Tuning a minibinder against a bacterial FMN-binding domain-containing protein

The target was a bacterial FMN-binding domain-containing protein: MLAKVYVTKEEALKFAFQEVDTIDKKVVFLSGEEQKRVELLAKAKLDTRIFTFYIGKKGENILGYAVFGSHVVRTKPEVYMVVINPDATIKNVHILAFHEPEEYLPPRRWFEQFVGRVLDDALWPKRGIRAVSGATLSVNGITQEIRKALAVFQLMLLKER

The starting minibinder was: SLAVYLQYARDRMKDIAEAKPQTTAKLKKDYRDALAQGPAATGKTPAELGKDFKDAMKDPKDVIPSERAAVIQFLKLVFQ

Predicted complex (target, then binder):
């Protein structure tokens, strides 16, 4: 029986945005040019041009941004949420669904390494992020997803005024 | 767990249906802004930016079916 990280979207958003008043949704549709720019920033290839950001607000203050996504670990997808602070630092990363054997799921302490980090050349396994023996596909895959989310945020959310 | 996957797929289909392609005005503005930033910042020559702009003006109707197909593939992998 596989051990799974299991949290509903609504529960995940509550964890992302403590003391939130409202959660707005923004659907971003990248142009082909924007996709290429995101790929350059993330140093990773996109498999979608449509990104959804949930924006947690308390009054007029933006508390942060949440991005839900999926990627194939080995043969099955996992569902994740990346939480981004207004200053473009990572607040947290959550796994909502995981269908591979448990040894492929990185431990909670591995995900904690991302807290406070930004999109830069150190945000890779075996650079600024410690790798996990035996979970190479999951570690590499989720790191790329985090980088893509940050790149889209930087280009599309911070760029717009 | 299955409920999480199904909710994700339903939400993706809804978001794809709600997605709005960039307007011509927005694409022109992005192109002008990229040219103004320069090759060091963008990593691209003016010629490459021009090609990207023309590619961005392609009919997005081919993108939407591809995005929907990706959701169907996601579900196939979940249920395999």
């Amino acid at each position: 029986m596989l051990a799974k990280v299991y949290v509903t979207k609504e529960e995940a958003l509550k964890f992302a945005f403590q003391e939130v008043d409202t959660i707005d949704k923004k659907v971003v549709f990248l142009s082909g040019e924007e996709q290429k720019r995101v790929e350059l920033l993330a140093k990773a290839k996109l498999d979608t041009r449509i990104f959804t950001f949930y924006i947690g607000k308390k009054g007029e203050n933006i508390l942060g941004y949440a991005v839900f996504g999926s990627h194939v670990v080995r043969t099955k997808p996992e569902v994740y949420m990346v939480v981004i602070n207004p200053d473009a630092t990572i607040k947290n990363v959550h796994i909502l669904a995981f269908h591979e054997p448990e040894e492929y799921l990185p431990p909670r302490r591995w995900f904690e390494q991302f807290v406070g980090r930004v999109l830069d050349d150190a945000l890779w396994p075996k650079r600024g992020i410690r790798a996990v023996s035996g979970a190479t596909l999951s570690v590499n895959g989720i790191t790329q997803e985090i980088r893509k989310a940050l790149a889209v945020f930087q280009l599309m959310l911070l760029k717009e005024r | 767990s299955l409920a999480v996957y199904l909710q994700y797929a339903r939400d993706r289909m809804k978001d794809i249906a709600e997605a709005k392609p960039q307007t011509t005005a927005k694409l022109k503005k992005d192109y002008r802004d990229a040219l103004a930033q320069g090759p060091a910042a963008t990593g691209k020559t003016p010629a490459e930016l021009g090609k990207d702009f023309k590619d961005a003006m392609k009919d997005p109707k081919d993108v939407i079916p591809s995005e929907r197909a990706a959701v169907i593939q996601f579900l196939k992998l979940v249920f395999q």

All structures and binding outcomes described here were computed, and none was measured.

The first mutant combined E18Q and I64V, and predicted binding was greatly reduced. Binder Glu18 had formed a salt bridge with target Lys25, and binder Ile64 had rested against target Phe29. Losing a charge or shortening a hydrophobic side chain could each have hurt, but the mutant could not be placed reliably on the target. The starting sequence remained the working design.

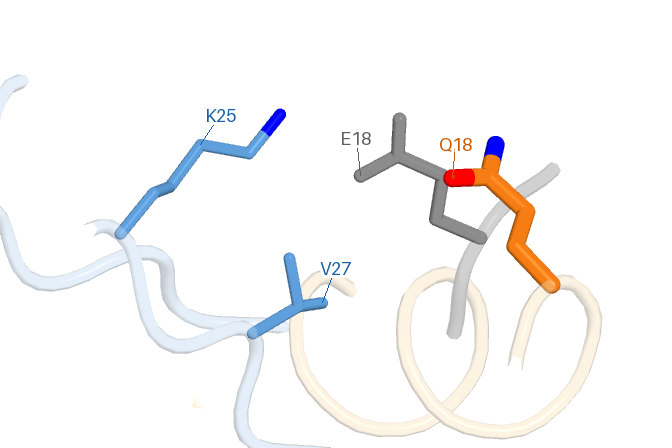
E18Q beside target Lys25 and Val27, with the old side chain gray, the new one orange and target residues blue. Only one of the repeated predictions is pictured each time, with dashes for its possible hydrogen bonds; the text follows the consensus of the predictions, so the two can differ.

V78Q alone also sharply reduced predicted binding. Binder Val78 had leaned on target Pro77, whereas glutamine found no lasting partner. The binder shifted, gaining hydrogen bonds elsewhere while its Tyr5 lost those to the backbone of target Pro77 and His99. A nonpolar side chain probably suited the proline ring better.

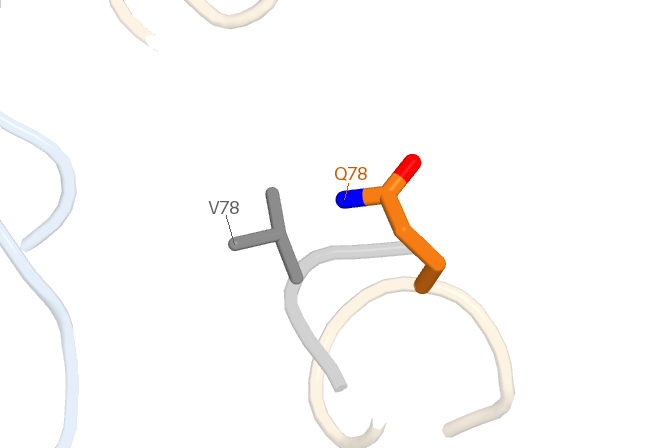
V78Q, with no target residue near enough to draw.

With T24I and K58A, predicted binding was essentially unchanged. Neither binder position engaged the target steadily before or after, and neither substitution was kept.

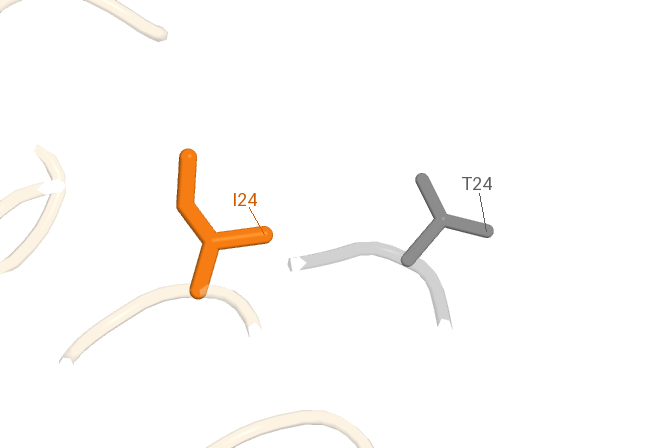
T24I, with no target residue within drawing range.

Pairing Y5K with E67A greatly reduced predicted binding. Binder Tyr5 had nestled among target Pro77, Val79, Ala97 and His99 while making its backbone hydrogen bonds. Binder Glu67 had lain against target Thr48 and Ile50, hydrogen bonding to Thr48 and the Arg49 backbone. Lysine lacks a flat ring and alanine a carboxylate, so either substitution might explain why no dependable binding arrangement emerged.

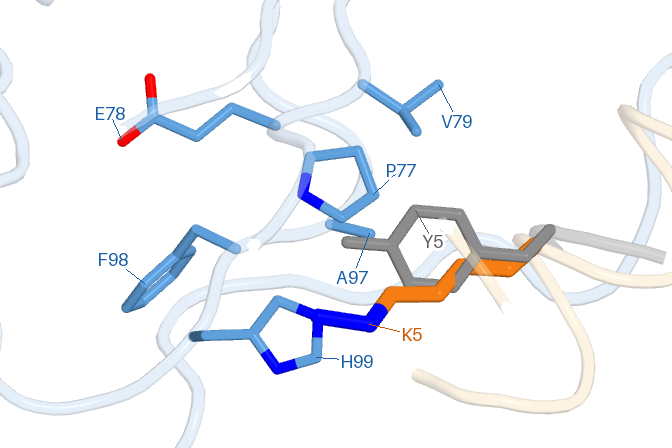
Y5K among target Pro77, Val79, Ala97 and His99.

Next came Q37N with E67G, and predicted binding was again much reduced, leaving the binder's placement uncertain. Binder Gln37 had made no stable target contact, so suspicion fell on the loss of Glu67, though the pair was not separated. Glycine removes the side chain and also tends to destabilize helices.

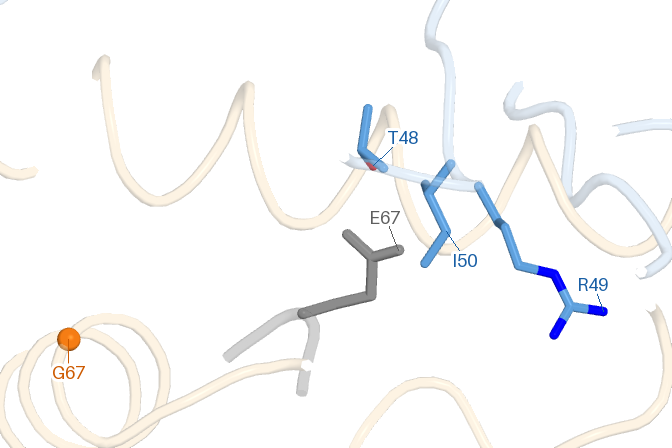
E67G beside target Thr48, Arg49 and Ile50.

The single substitution Y31H reduced predicted binding severely. Binder Tyr31 had no persistent target partner and the mutant gave no trustworthy complex, so contacts did not explain this. The tyrosine may have supported the binder's own fold.

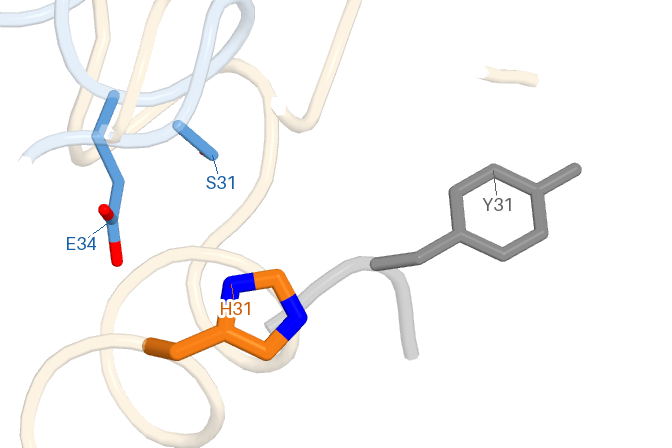
Y31H with target Ser31 and Glu34.

Y5V together with L77A reduced predicted binding. Valine only grazed the target patch that binder Tyr5 had covered, and its side chain could not hydrogen bond. Binder Ala77 still touched target Pro77, but the backbone hydrogen bond to target Lys76 disappeared, as did binder Gln80's contacts with target Thr75 and Lys76. New contacts, including a hydrogen bond from binder Gln22 to the target Val27 backbone, apparently did not compensate.

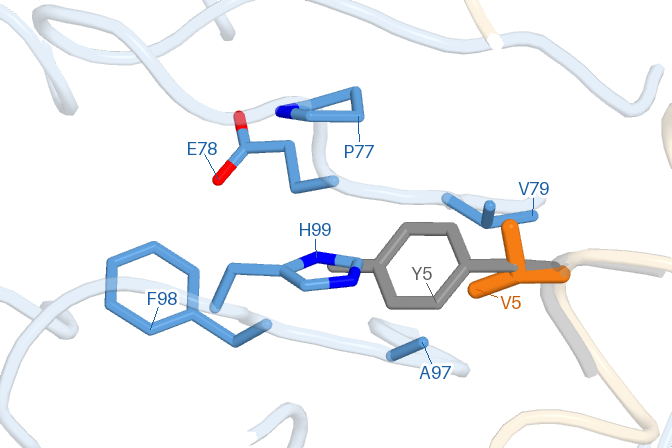
Y5V facing target Pro77, Val79, Ala97 and His99.

T24I returned alongside P65K, and predicted binding improved. Neither position held a steady target contact before or after. Binder Gln22 gained its hydrogen bond to the target Val27 backbone, but that had also appeared in poorer mutants, so it was an incomplete explanation. Replacing a proline may have steadied the binder's second helix, although P65K was never tested alone. Both substitutions entered the working design.

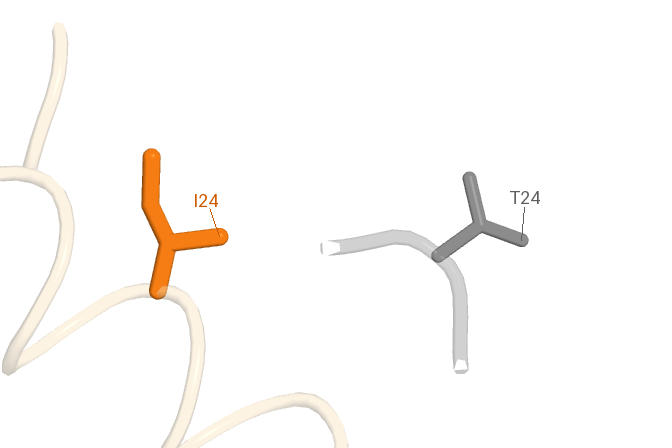
T24I, with no target residue close enough to appear.

On this new background, Q7L with E67K greatly reduced predicted binding, and no reliable complex was obtained. Binder Gln7 had touched target Lys9, while binder Glu67 had held the target stretch from Thr48 to Ile50. Lysine cannot accept hydrogen bonds as glutamate does, and may have been repelled by target Arg49. Every mutant lacking Glu67 had fared badly, though each carried a second substitution.

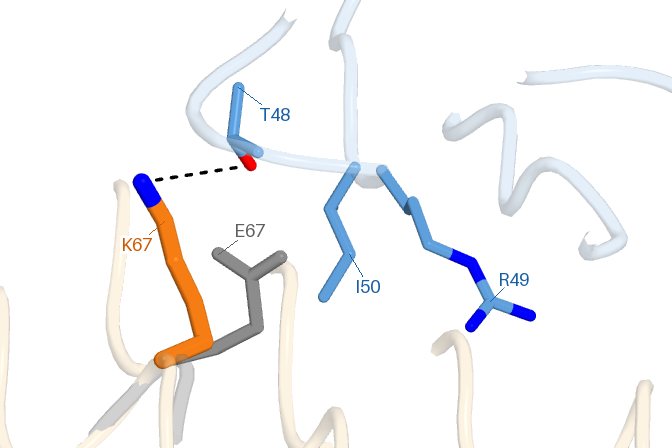
E67K next to target Thr48, Arg49 and Ile50.

For Y5R plus R12K, predicted binding was reduced. Binder Lys12 preserved the hydrogen bonds to target Thr48 and the Ile50 backbone. Binder Arg5 still lay against target Pro77, Val79 and Ala97 but lacked tyrosine's backbone hydrogen bonds. Binder Tyr8 also lost its bond to the target Ser70 backbone, and binder Phe74 parted from target Val79. This made position 5 the likelier cause.

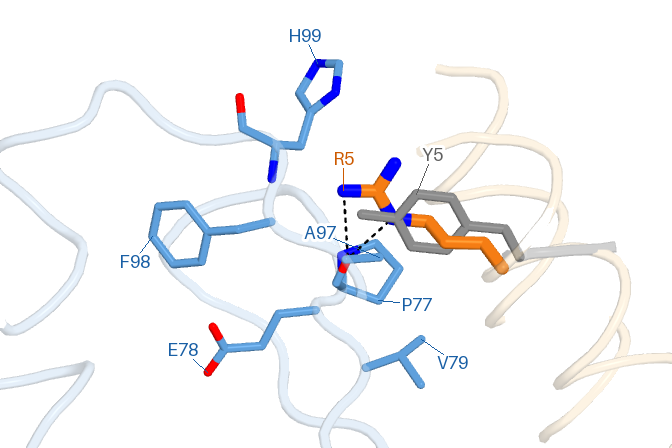
Y5R near target Pro77, Val79, Ala97 and His99.

Q7Y and P60Y left predicted binding about unchanged and were not retained. Binder position 7 traded target Lys9 for Val7 and Thr8, while binder Tyr60 met target Phe29 as proline had. Binder Pro21 gained contact with that ring while binder Thr23 and Ile64 lost it, so gains and losses may have cancelled.

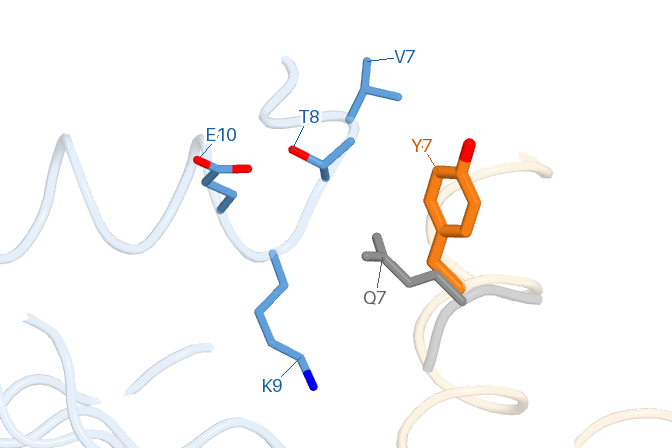
Q7Y alongside target Val7, Thr8, Lys9 and Glu10.

P60L by itself improved predicted binding and joined the working design. Leucine sat against target Phe29 just as proline had, and binder Ala19 and Ile64 lost contact with that ring, so added contacts were not the explanation. A flexible aliphatic side chain may have fitted the ring better, or suited the helix better than proline.

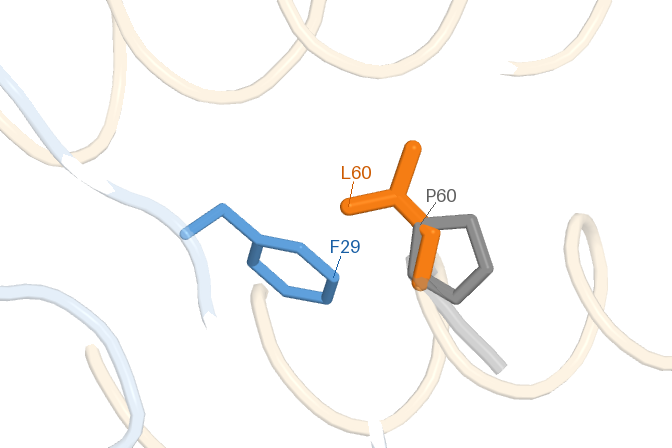
P60L against target Phe29.

When E18Q was tried alone, predicted binding was effectively unchanged, and the working design kept Glu18. The salt bridge to target Lys25 gave way to contact with target Val27, so that bridge appeared dispensable. This pointed toward I64V as the problem in the first mutant, though the background had changed since then.

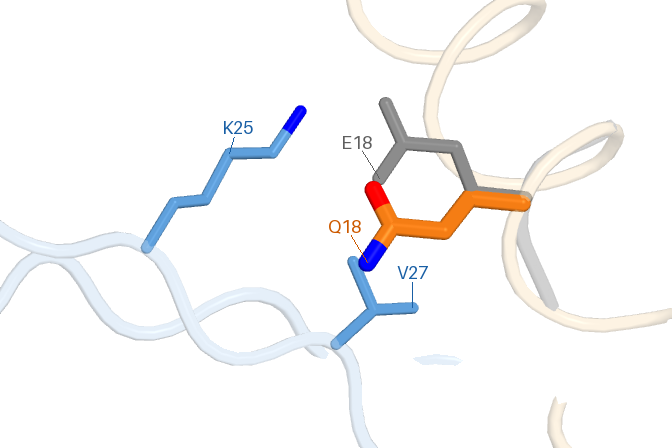
E18Q near target Lys25 and Val27.

Combining L2Y with L60Y reduced predicted binding. Binder Leu2 had only brushed target Ala3, whereas tyrosine settled against target Ala3 and His99. Binder Tyr60 still reached target Phe29, but binder Ala19 lost target Ile50, and binder Gln22 lost its bond to target Val27. The bulkier ring at position 60 may have given up leucine's advantage, consistent with the earlier lack of gain from the mutant containing P60Y, but L2Y could also have contributed.

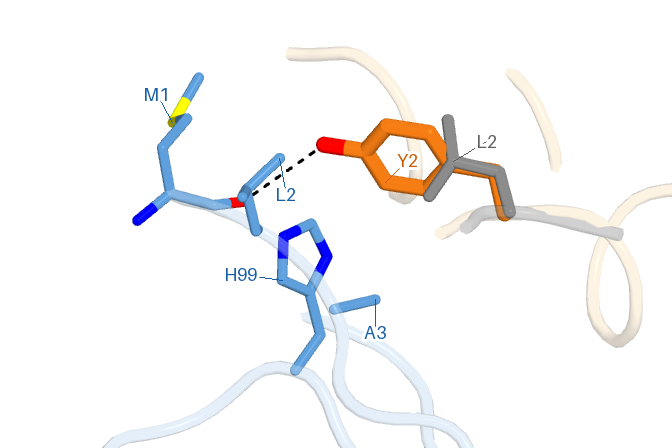
L2Y with target Met1, Leu2, Ala3 and His99.

After L2A, predicted binding stayed much the same. Only a glancing contact with target Ala3 disappeared, suggesting that binder Leu2 contributed little. The substitution was not carried forward.

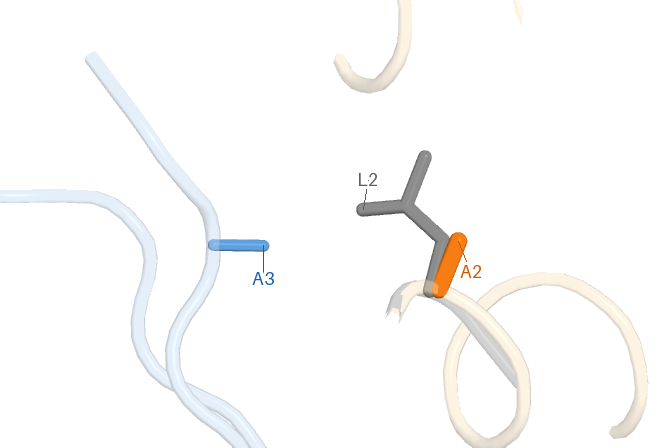
L2A near target Ala3.

The best design carried T24I, P60L and P65K. Its interface was modelled with confidence, and its predicted binding was greatly improved over the start.

Its sequence was: SLAVYLQYARDRMKDIAEAKPQTIAKLKKDYRDALAQGPAATGKTPAELGKDFKDAMKDLKDVIKSERAAVIQFLKLVFQ

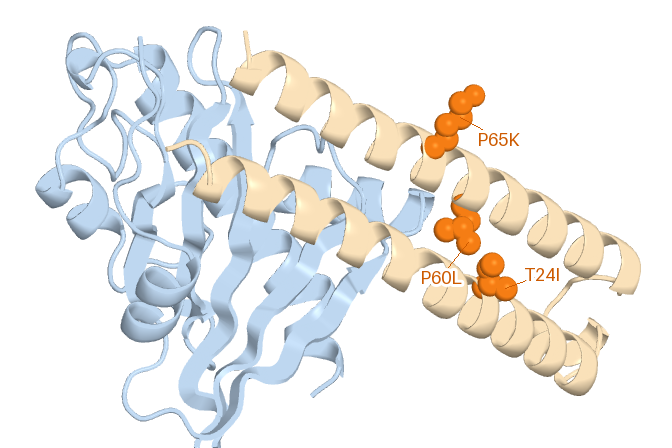
The final complex, with the target pale blue, the binder pale orange and the side chains changed by T24I, P60L and P65K as orange spheres.

Overall, the predictions favored a binder with tyrosine at position 5, covering target Pro77, Val79 and Ala97 while hydrogen bonding to nearby backbone, and with nonpolar Val78 against target Pro77. They favored leucine at binder position 60 against target Phe29 and, on evidence from paired substitutions, glutamate at 67 beside target Thr48 to Ile50. Binder Val4, Tyr8, Phe74 and Leu77 extended the modelled nonpolar surface, while binder Asp11 and Asp15 paired with target Lys9 and Lys25, and binder Arg12 bonded to target Thr48, though none was tested alone. Both improvements removed a proline from the second helix, and binder positions 2 and 18 tolerated some change. The predictions argued against making binder Val78 polar, shrinking or putting positive charge at Tyr5 or Glu67, and assuming that a residue without target contacts, such as binder Tyr31, was free to change.